A phenylalanine on the last helix of the target, a DUF433 domain-containing protein from Nitrospirota, sat amid a strip of largely nonpolar side chains. A 93-residue minibinder laid two helices along that strip.

Target: MKSDWRNFIAVDSAYHPAKASIRNKDIPVETVLEELARSGSIRGVRSRFPQLNTAEIRACLAYAAELVKENILPLSAYIDSRFMRYMVS

Starting binder: MSKKEIKEIYFELYELKDEIQSLLREIIRRNLITRRFRRIKDEFLDAIEEIFDFFDDIVDGKIDEREIKRRKRIAVRKLKRIARELRRILEEA

A model of the two together, with the target as the first chain:
């Protein structure tokens, strides 16, 4: 499998925070992921965004998986919970 | 040392930790994940574990006011250095 999300996702660092979107289509990755969560299917995403193909939608998932692999979301929740224990006691 | 003074230490370190977490998220969103970034992230995690050990030692009454102030200064300096290194990554991008 030669697919790499970088072929399909553009990250524009001129924004704060940086904006990840479908290359040349200006559809944010988070918008695609939110629609996947809402509709539950790639078909549902393509119904709302007919210009997107399956590879682009899969690239959004691969990008999100790479972010999770860096462990930033679950680690942040753990750290925040530990700090709250001391600050509210 | 007063309970209020101890809570101020917890909040100061929390604010520095929150700044670093925001910087980490921004670097990841920009896809600037390098060996340098991963090293700094690991240093942050190590510092966090040291801070939790420090907080536990305070709660358990194992360290006096002088030691609390000393370890607080070390933690603050380390977190500030980590934040500076992360900001440098963003500036160089």
């Amino acid at each position: 499998m030669k697919s790499d999300w970088r072929n399909f996702i553009a990250v524009d660092s001129a924004y704060h925070p940086a904006k990840a979107s479908i290359r040349n289509k200006d559809i944010p990755v988070e918008t695609v992921l939110e629609e996947l969560a809402r509709s539950g299917s790639i078909r549902g995403v393509r119904s709302r965004f007919p210009q997107l193909n399956t590879a682009e939608i899969r690239a959004c998932l691969a990008y999100a998986a790479e972010l999770v692999k860096e462990n930033i979301l679950p680690l942040s929740a753990y750290i925040d919970s530990r700090f709250m224990r001391y600050m509210v006691s | 040392m007063s309970k209020k003074e101890i809570k101020e230490i917890y909040f100061e370190l929390y604010e520095l930790k929150d700044e670093i977490q925001s910087l980490l998220r921004e670097i990841i969103r920009r896809n600037l994940i390098t060996r340098r970034f991963r090293r700094i992230k690991d240093e942050f995690l190590d510092a966090i574990e040291e801070i939790f050990d420090f907080f536990d030692d305070i709660v358990d009454g194992k360290i006096d006011e002088r030691e609390i102030k000393r370890r607080k200064r070390i933690a603050v300096r380390k977190l500030k250095r980590i934040a500076r290194e992360l900001r440098r990554i963003l500036e160089e991008a």

Every structure and outcome here reflects a prediction model's reading of the interface, with nothing measured at the bench. Each step mutated the template, meaning the best binder so far.

## Step 1

With Arg29Lys + Phe52Ile, the binder was predicted to bind far worse, and no reliable pose emerged. Its Arg29 had touched target Pro17, while its Phe52 had covered target Ile79, Arg82, Phe83 and Tyr86. Isoleucine probably could not span that surface, though the two mutations were not separated.

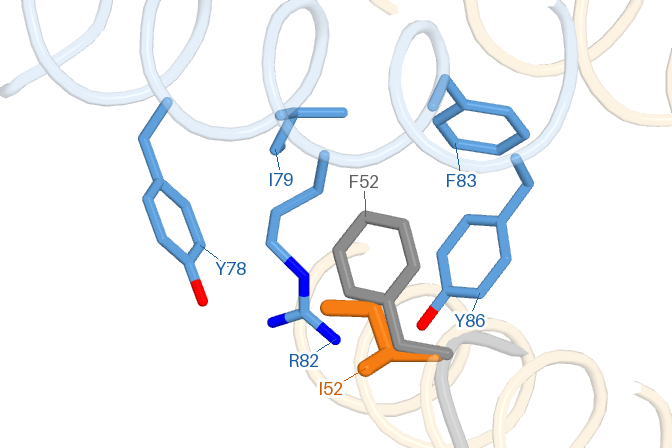
Phe52Ile overlaid on the earlier pose, with the old side chain gray, the new one orange, and target residues including Phe83 and Tyr86 blue. The close-ups each come from a single predicted structure, whose polar contacts are dashed; the text counts only contacts that most of the models share.

## Step 2

Introduced into the starting binder, Tyr14Trp + Asn31Asp was a neutral change for predicted binding. The larger ring kept target Phe83 and Met87 and added Asp80 and Met84, but binder Asp31 lost the asparagine's contacts with target Trp5 and Arg6. Gain and loss may have cancelled, and the template stayed.

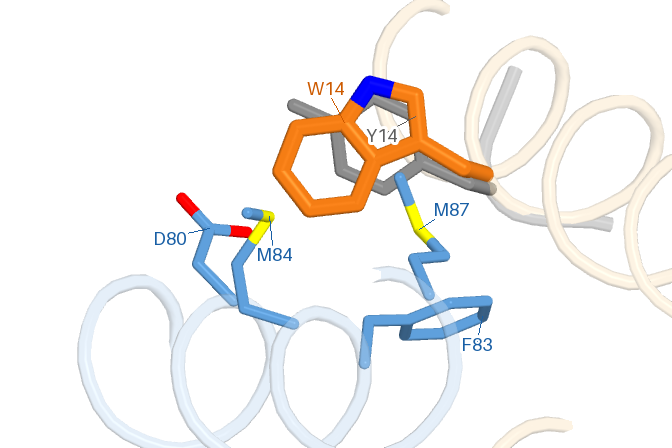
Tyr14Trp beside target Asp80, Phe83, Met84 and Met87.

## Step 3

The Lys7Ser + Arg29Gln + Phe37Arg + Phe55Tyr form performed worse than the template in the prediction, and its placement was uncertain. Binder Lys7 had hydrogen-bonded to the backbone of target Met87 and Ser89, a long reach for serine. Binder Phe55 had rested on target Phe83 and Tyr86. No single mutation could be blamed.

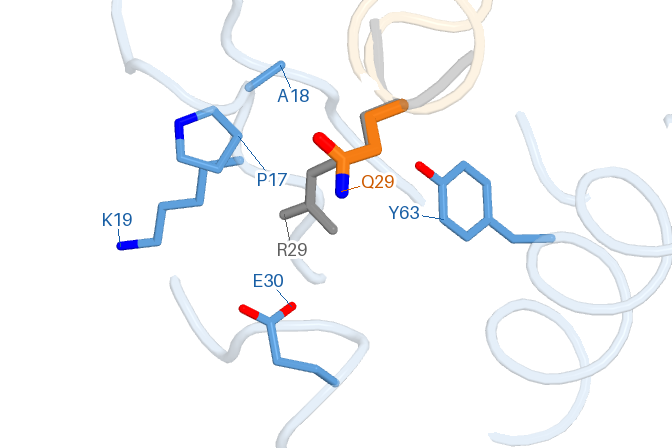
Arg29Gln overlaid on the earlier pose near target Pro17 and Ala18.

## Step 4

For Arg38Lys + Phe55Leu + Asp56Leu + Val59Phe, the computed verdict was unfavorable, again without a trustworthy pose. Binder Asp56 had made a salt bridge to target Arg82 and a hydrogen bond to Tyr86, both impossible for leucine. That was one plausible cost, alongside altered packing around the same tyrosine.

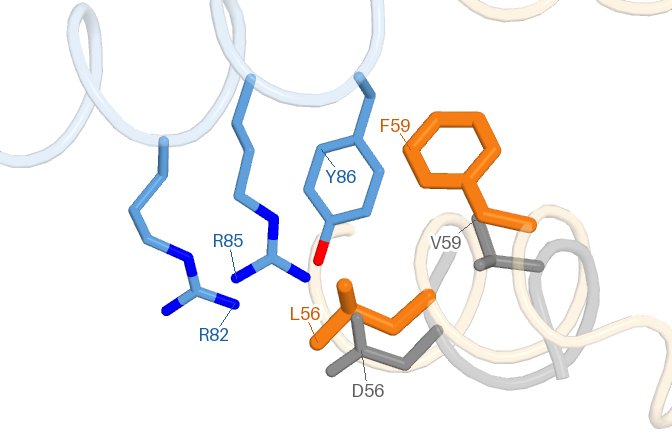
Asp56Leu and Val59Phe overlaid on the earlier pose near target Arg82 and Tyr86.

## Step 5

With Arg29Tyr introduced, predicted affinity rose. The arginine had only leaned on target Pro17. The tyrosine packed against target Trp5 and Val11 and hydrogen-bonded to Arg23 and the Ile9 backbone, while its own backbone bonded to Arg6. A ring with a polar tip apparently suited this mixed surface, and the variant became the template.

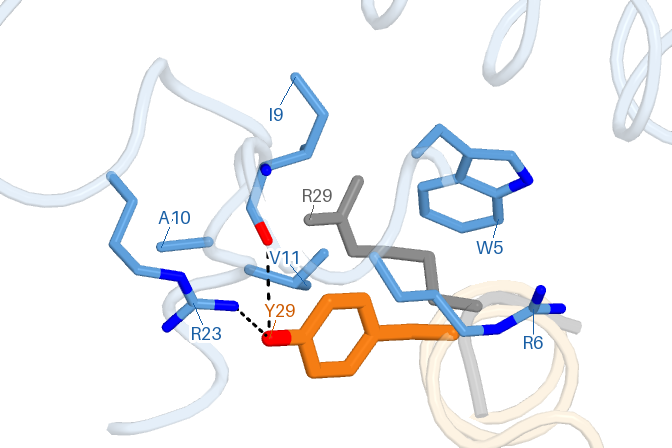
Arg29Tyr near target Trp5, Arg6, Ile9, Val11 and Arg23, with the old binder overlaid on the new pose.

## Step 6

With Leu13His, the binder was expected to bind about equally well. Both side chains touched target Phe83, suggesting a tolerant position at the rim of the interface. The template kept leucine.

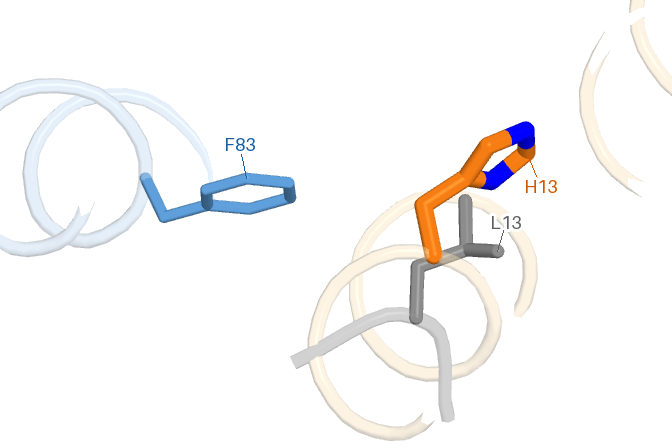
Leu13His beside target Phe83.

## Step 7

Introduced alone, Lys17Asn was a severe setback for predicted binding and left the pose unresolved. The lysine had paired with target Asp80 and laid its methylene chain across Ile79 and Phe83. Short, polar asparagine could presumably replace neither the charge nor the packing.

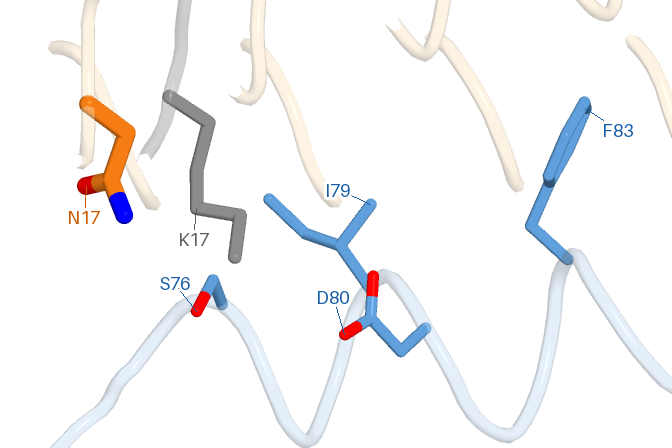
Lys17Asn near target Ile79, Asp80 and Phe83.

## Step 8

The Phe11Tyr + Lys17Phe form outperformed the template in the model and replaced it. Binder Tyr11 still packed on target Met87. Binder Phe17 covered target Ile79 and Phe83 without the salt bridge, and target Asp80 now hydrogen-bonded to binder Tyr14. Taken with the asparagine result, this suggested that position 17 needed nonpolar bulk more than charge, although Phe11Tyr may have contributed.

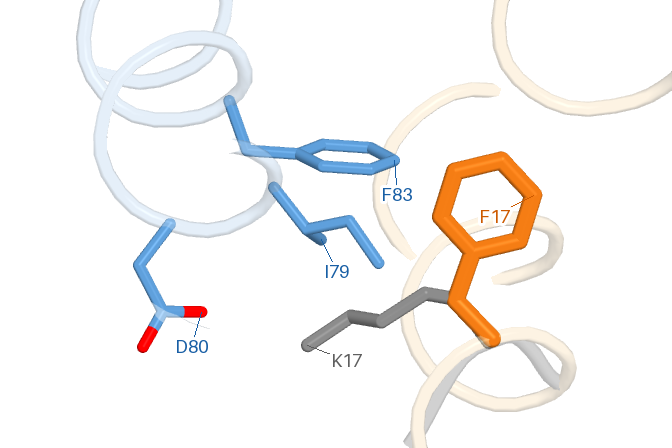
Lys17Phe near target Ile79, Asp80 and Phe83.

## Step 9

For Asn31Asp + Val59Glu, the predicted verdict was neutral. Binder Asp31 now formed a salt bridge with target Arg6, and binder Glu59 stayed against target Tyr86 while hydrogen-bonding to Ser89. The new bonds perhaps only repaid the cost of stripping water from the charges. Neither mutation was kept.

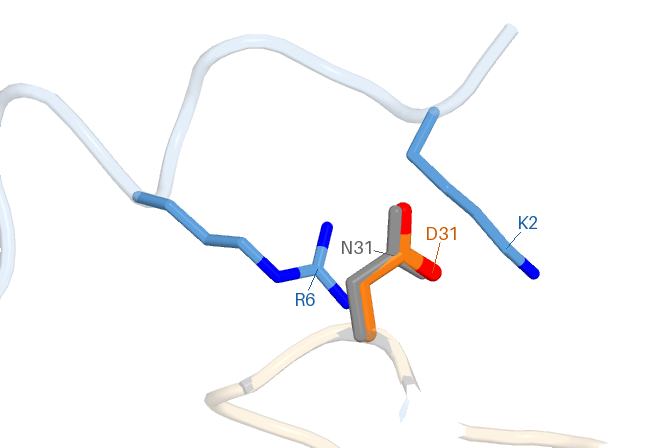
Asn31Asp near target Lys2 and Arg6.

## Step 10

With Tyr11Phe + Phe37Leu + Phe52Ala + Val59Ile, computed affinity fell sharply and the binder shifted. Its Phe52 had packed against target Tyr78, Arg82, Phe83 and Tyr86, whereas alanine only grazed Tyr78 and Ile79. Binder Ile59 gained contacts, but binder Tyr14 lost its bond to target Asp80. The missing ring at 52 was the likeliest cause among the four.

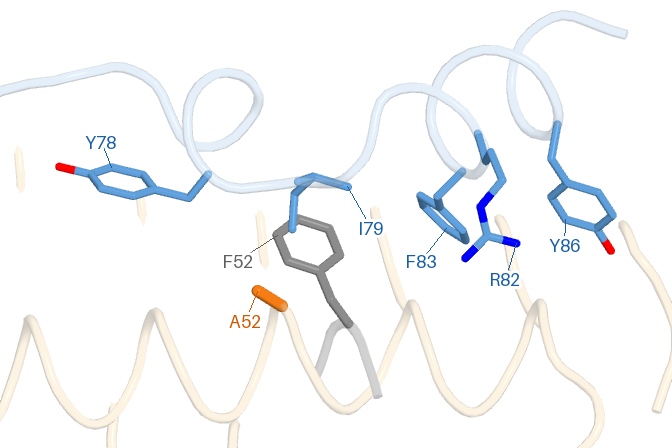
Phe52Ala near target Tyr78, Ile79, Arg82, Phe83 and Tyr86.

## Step 11

With Ile28Gln + Tyr29Thr + Lys41Glu + Phe52Met, the binder was predicted to bind much worse, with no dependable pose. The rings at 29 and 52 were gone, and a polar amide replaced the isoleucine that had packed on target Leu67 and Ile72. Binder Lys41, formerly paired with target Glu70, now carried a like charge. Any of these could have hurt.

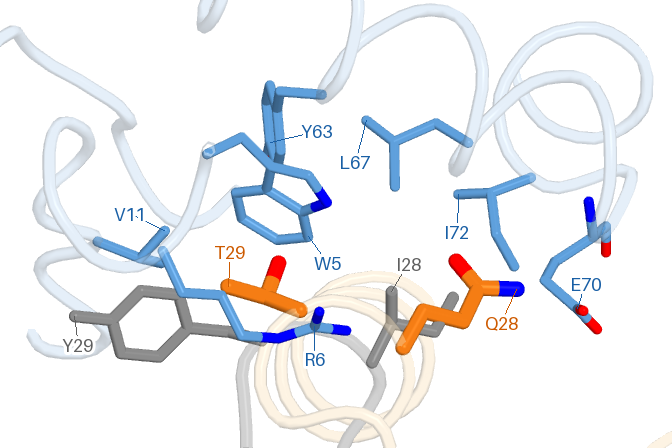
Tyr29Thr and Ile28Gln overlaid on the earlier pose near target Trp5, Val11, Leu67 and Ile72.

## Step 12

Introduced together, Tyr14Trp + Ile28Val was a large setback for modelled binding. Binder Trp14 lost the tyrosine's contacts with target Ile79 and Asp80, and binder Val28 lost target Glu66 and the backbone bond to Arg6. Binder Tyr29 also let go of target Trp5, Arg6 and Ile9. That loosening may have mattered most, though its origin was unclear.

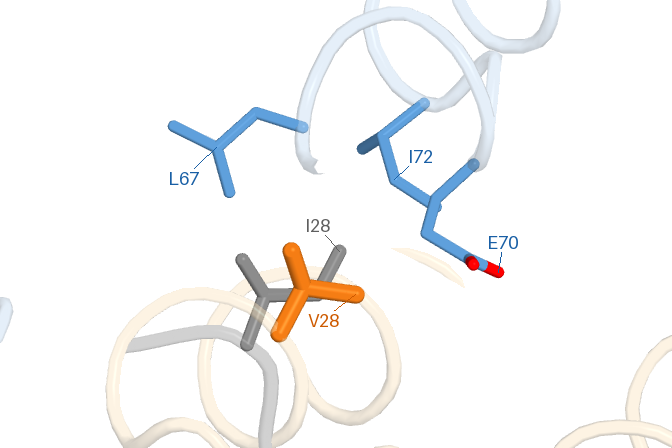
Ile28Val near target Leu67, Glu70 and Ile72, with the old binder overlaid on the new pose.

## Step 13

The Leu13His + Arg25Ile + Ile28Val + Asn31Asp form performed better than the template in the prediction, and all four mutations were carried forward. Binder position 25 moved from target Ile72 to Ala18, a natural partner for isoleucine. Binder Asp31 paired with target Arg6, and binder His13 just brushed target Phe83. This time binder Val28 kept the backbone bond to target Arg6, so valine was tolerable in this setting. Arg25Ile was the only new mutation, but it was not tested alone.

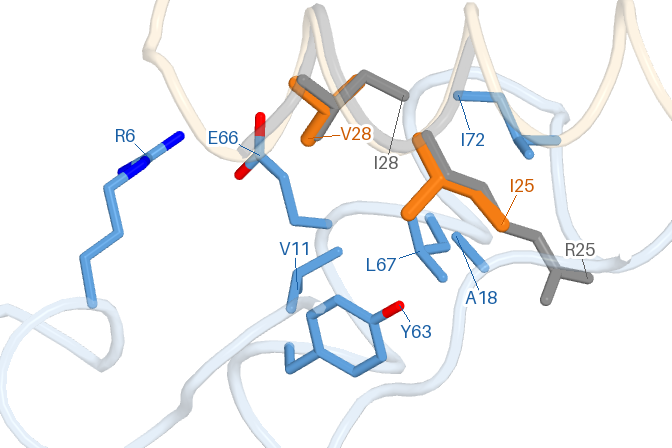
Ile28Val and Arg25Ile near target Arg6, Ala18, Leu67 and Ile72.

## Step 14

For Tyr14Trp alone, the computed verdict was neutral. Tryptophan kept target Phe83 and Met87 and packed against Asp80 instead of hydrogen-bonding to it. Either ring apparently served, which argued against blaming tryptophan alone for step 12. The template retained tyrosine.

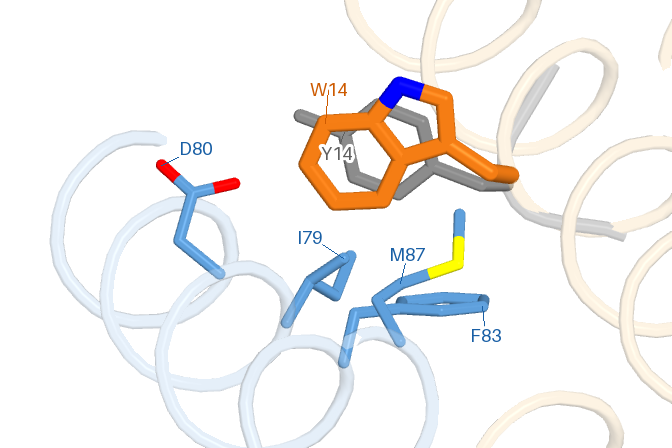
Tyr14Trp near target Ile79, Asp80, Phe83 and Met87.

## Step 15

With Lys7Ile + Tyr10His, predicted affinity dropped steeply. Binder Ile7 touched target Met87 but lost the lysine's hydrogen bonds to the target backbone, and binder His10 lay on target Phe83 instead of Tyr86. Binder Tyr11 and Tyr14 lost contacts too, suggesting that the pair had unseated this end of the first helix.

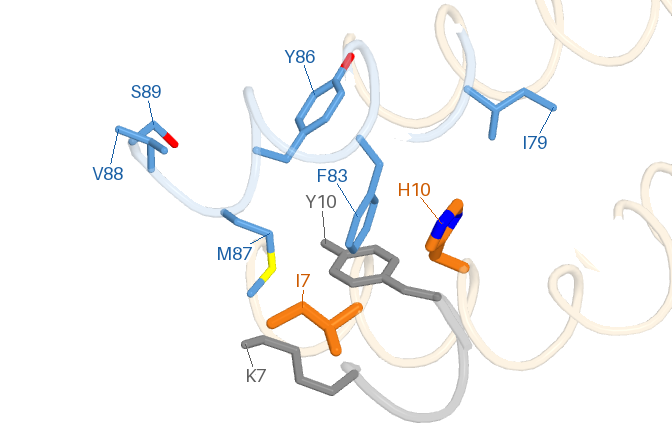
Lys7Ile and Tyr10His near target Phe83, Tyr86, Met87 and Ser89.

## Step 16

With Glu15Asn + Asp18Ser + Ile33Leu + Phe37Tyr, the binder was expected to bind better, and it became the template. Binder Tyr37 hydrogen-bonded to target Glu70, which phenylalanine had scarcely reached, and binder Leu33 kept the packing on that glutamate. Binder Ser18 eased away from target His16, while position 15 had no lasting contact before or after. The added hydroxyl was a plausible source of the gain, though it was not isolated.

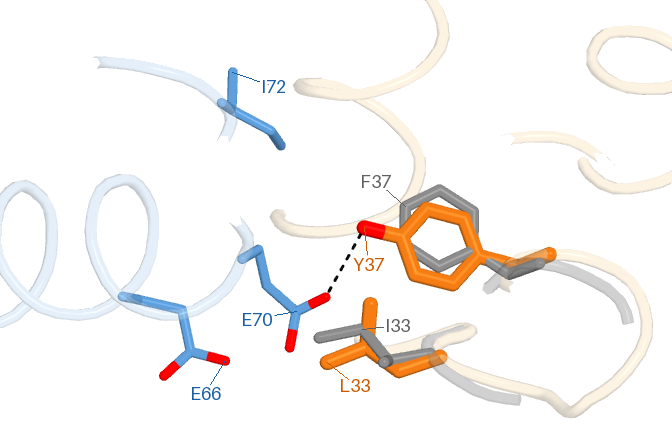
Ile33Leu and Phe37Tyr near target Glu66, Glu70 and Ile72.

## What the target wanted

The step 16 design was the best overall, with a confidently modelled interface and predicted binding far better than the start. It combined the mutations of steps 5, 8, 13 and 16.

Final binder: MSKKEIKEIYYEHYNLFSEIQSLLIEIVYRDLLTRRYRRIKDEFLDAIEEIFDFFDDIVDGKIDEREIKRRKRIAVRKLKRIARELRRILEEA

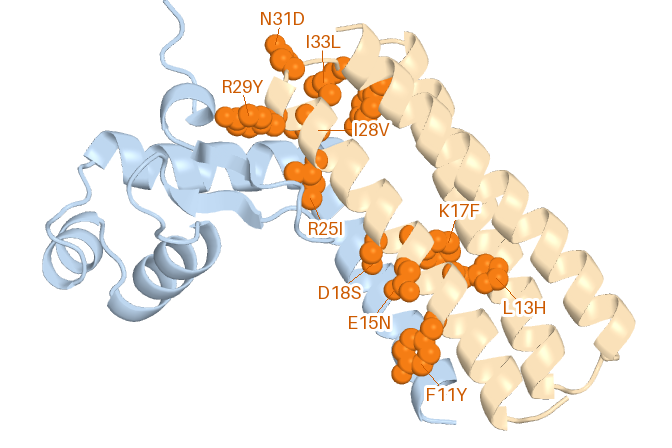
The final complex, with the target pale blue, the binder pale orange and side chains that differ from the start as orange spheres.

The predictions favored aromatic cover for target Ile79, Phe83, Tyr86 and Met87, supplied by binder positions 10, 11, 14, 17, 52 and 55. At the other end they favored tyrosine at binder position 29, the only single mutation to improve predicted binding, with aliphatic side chains at 25 and 28 against target Ala18, Leu67 and Ile72.

Around these patches, the favored designs matched the target's polar groups. Binder Tyr37, Arg38 and Lys41 met target Glu70, binder Asp56 met target Arg82 and Tyr86, and binder Lys7 reached the target's terminal backbone. Binder positions 13 and 31 appeared more forgiving.

The clearest thing to avoid was a short polar side chain at binder position 17. The predictions also disfavored every variant that replaced binder Phe52, Tyr29 or Lys7, or removed the charge pairing at 41 or 56, although those changes always came with others.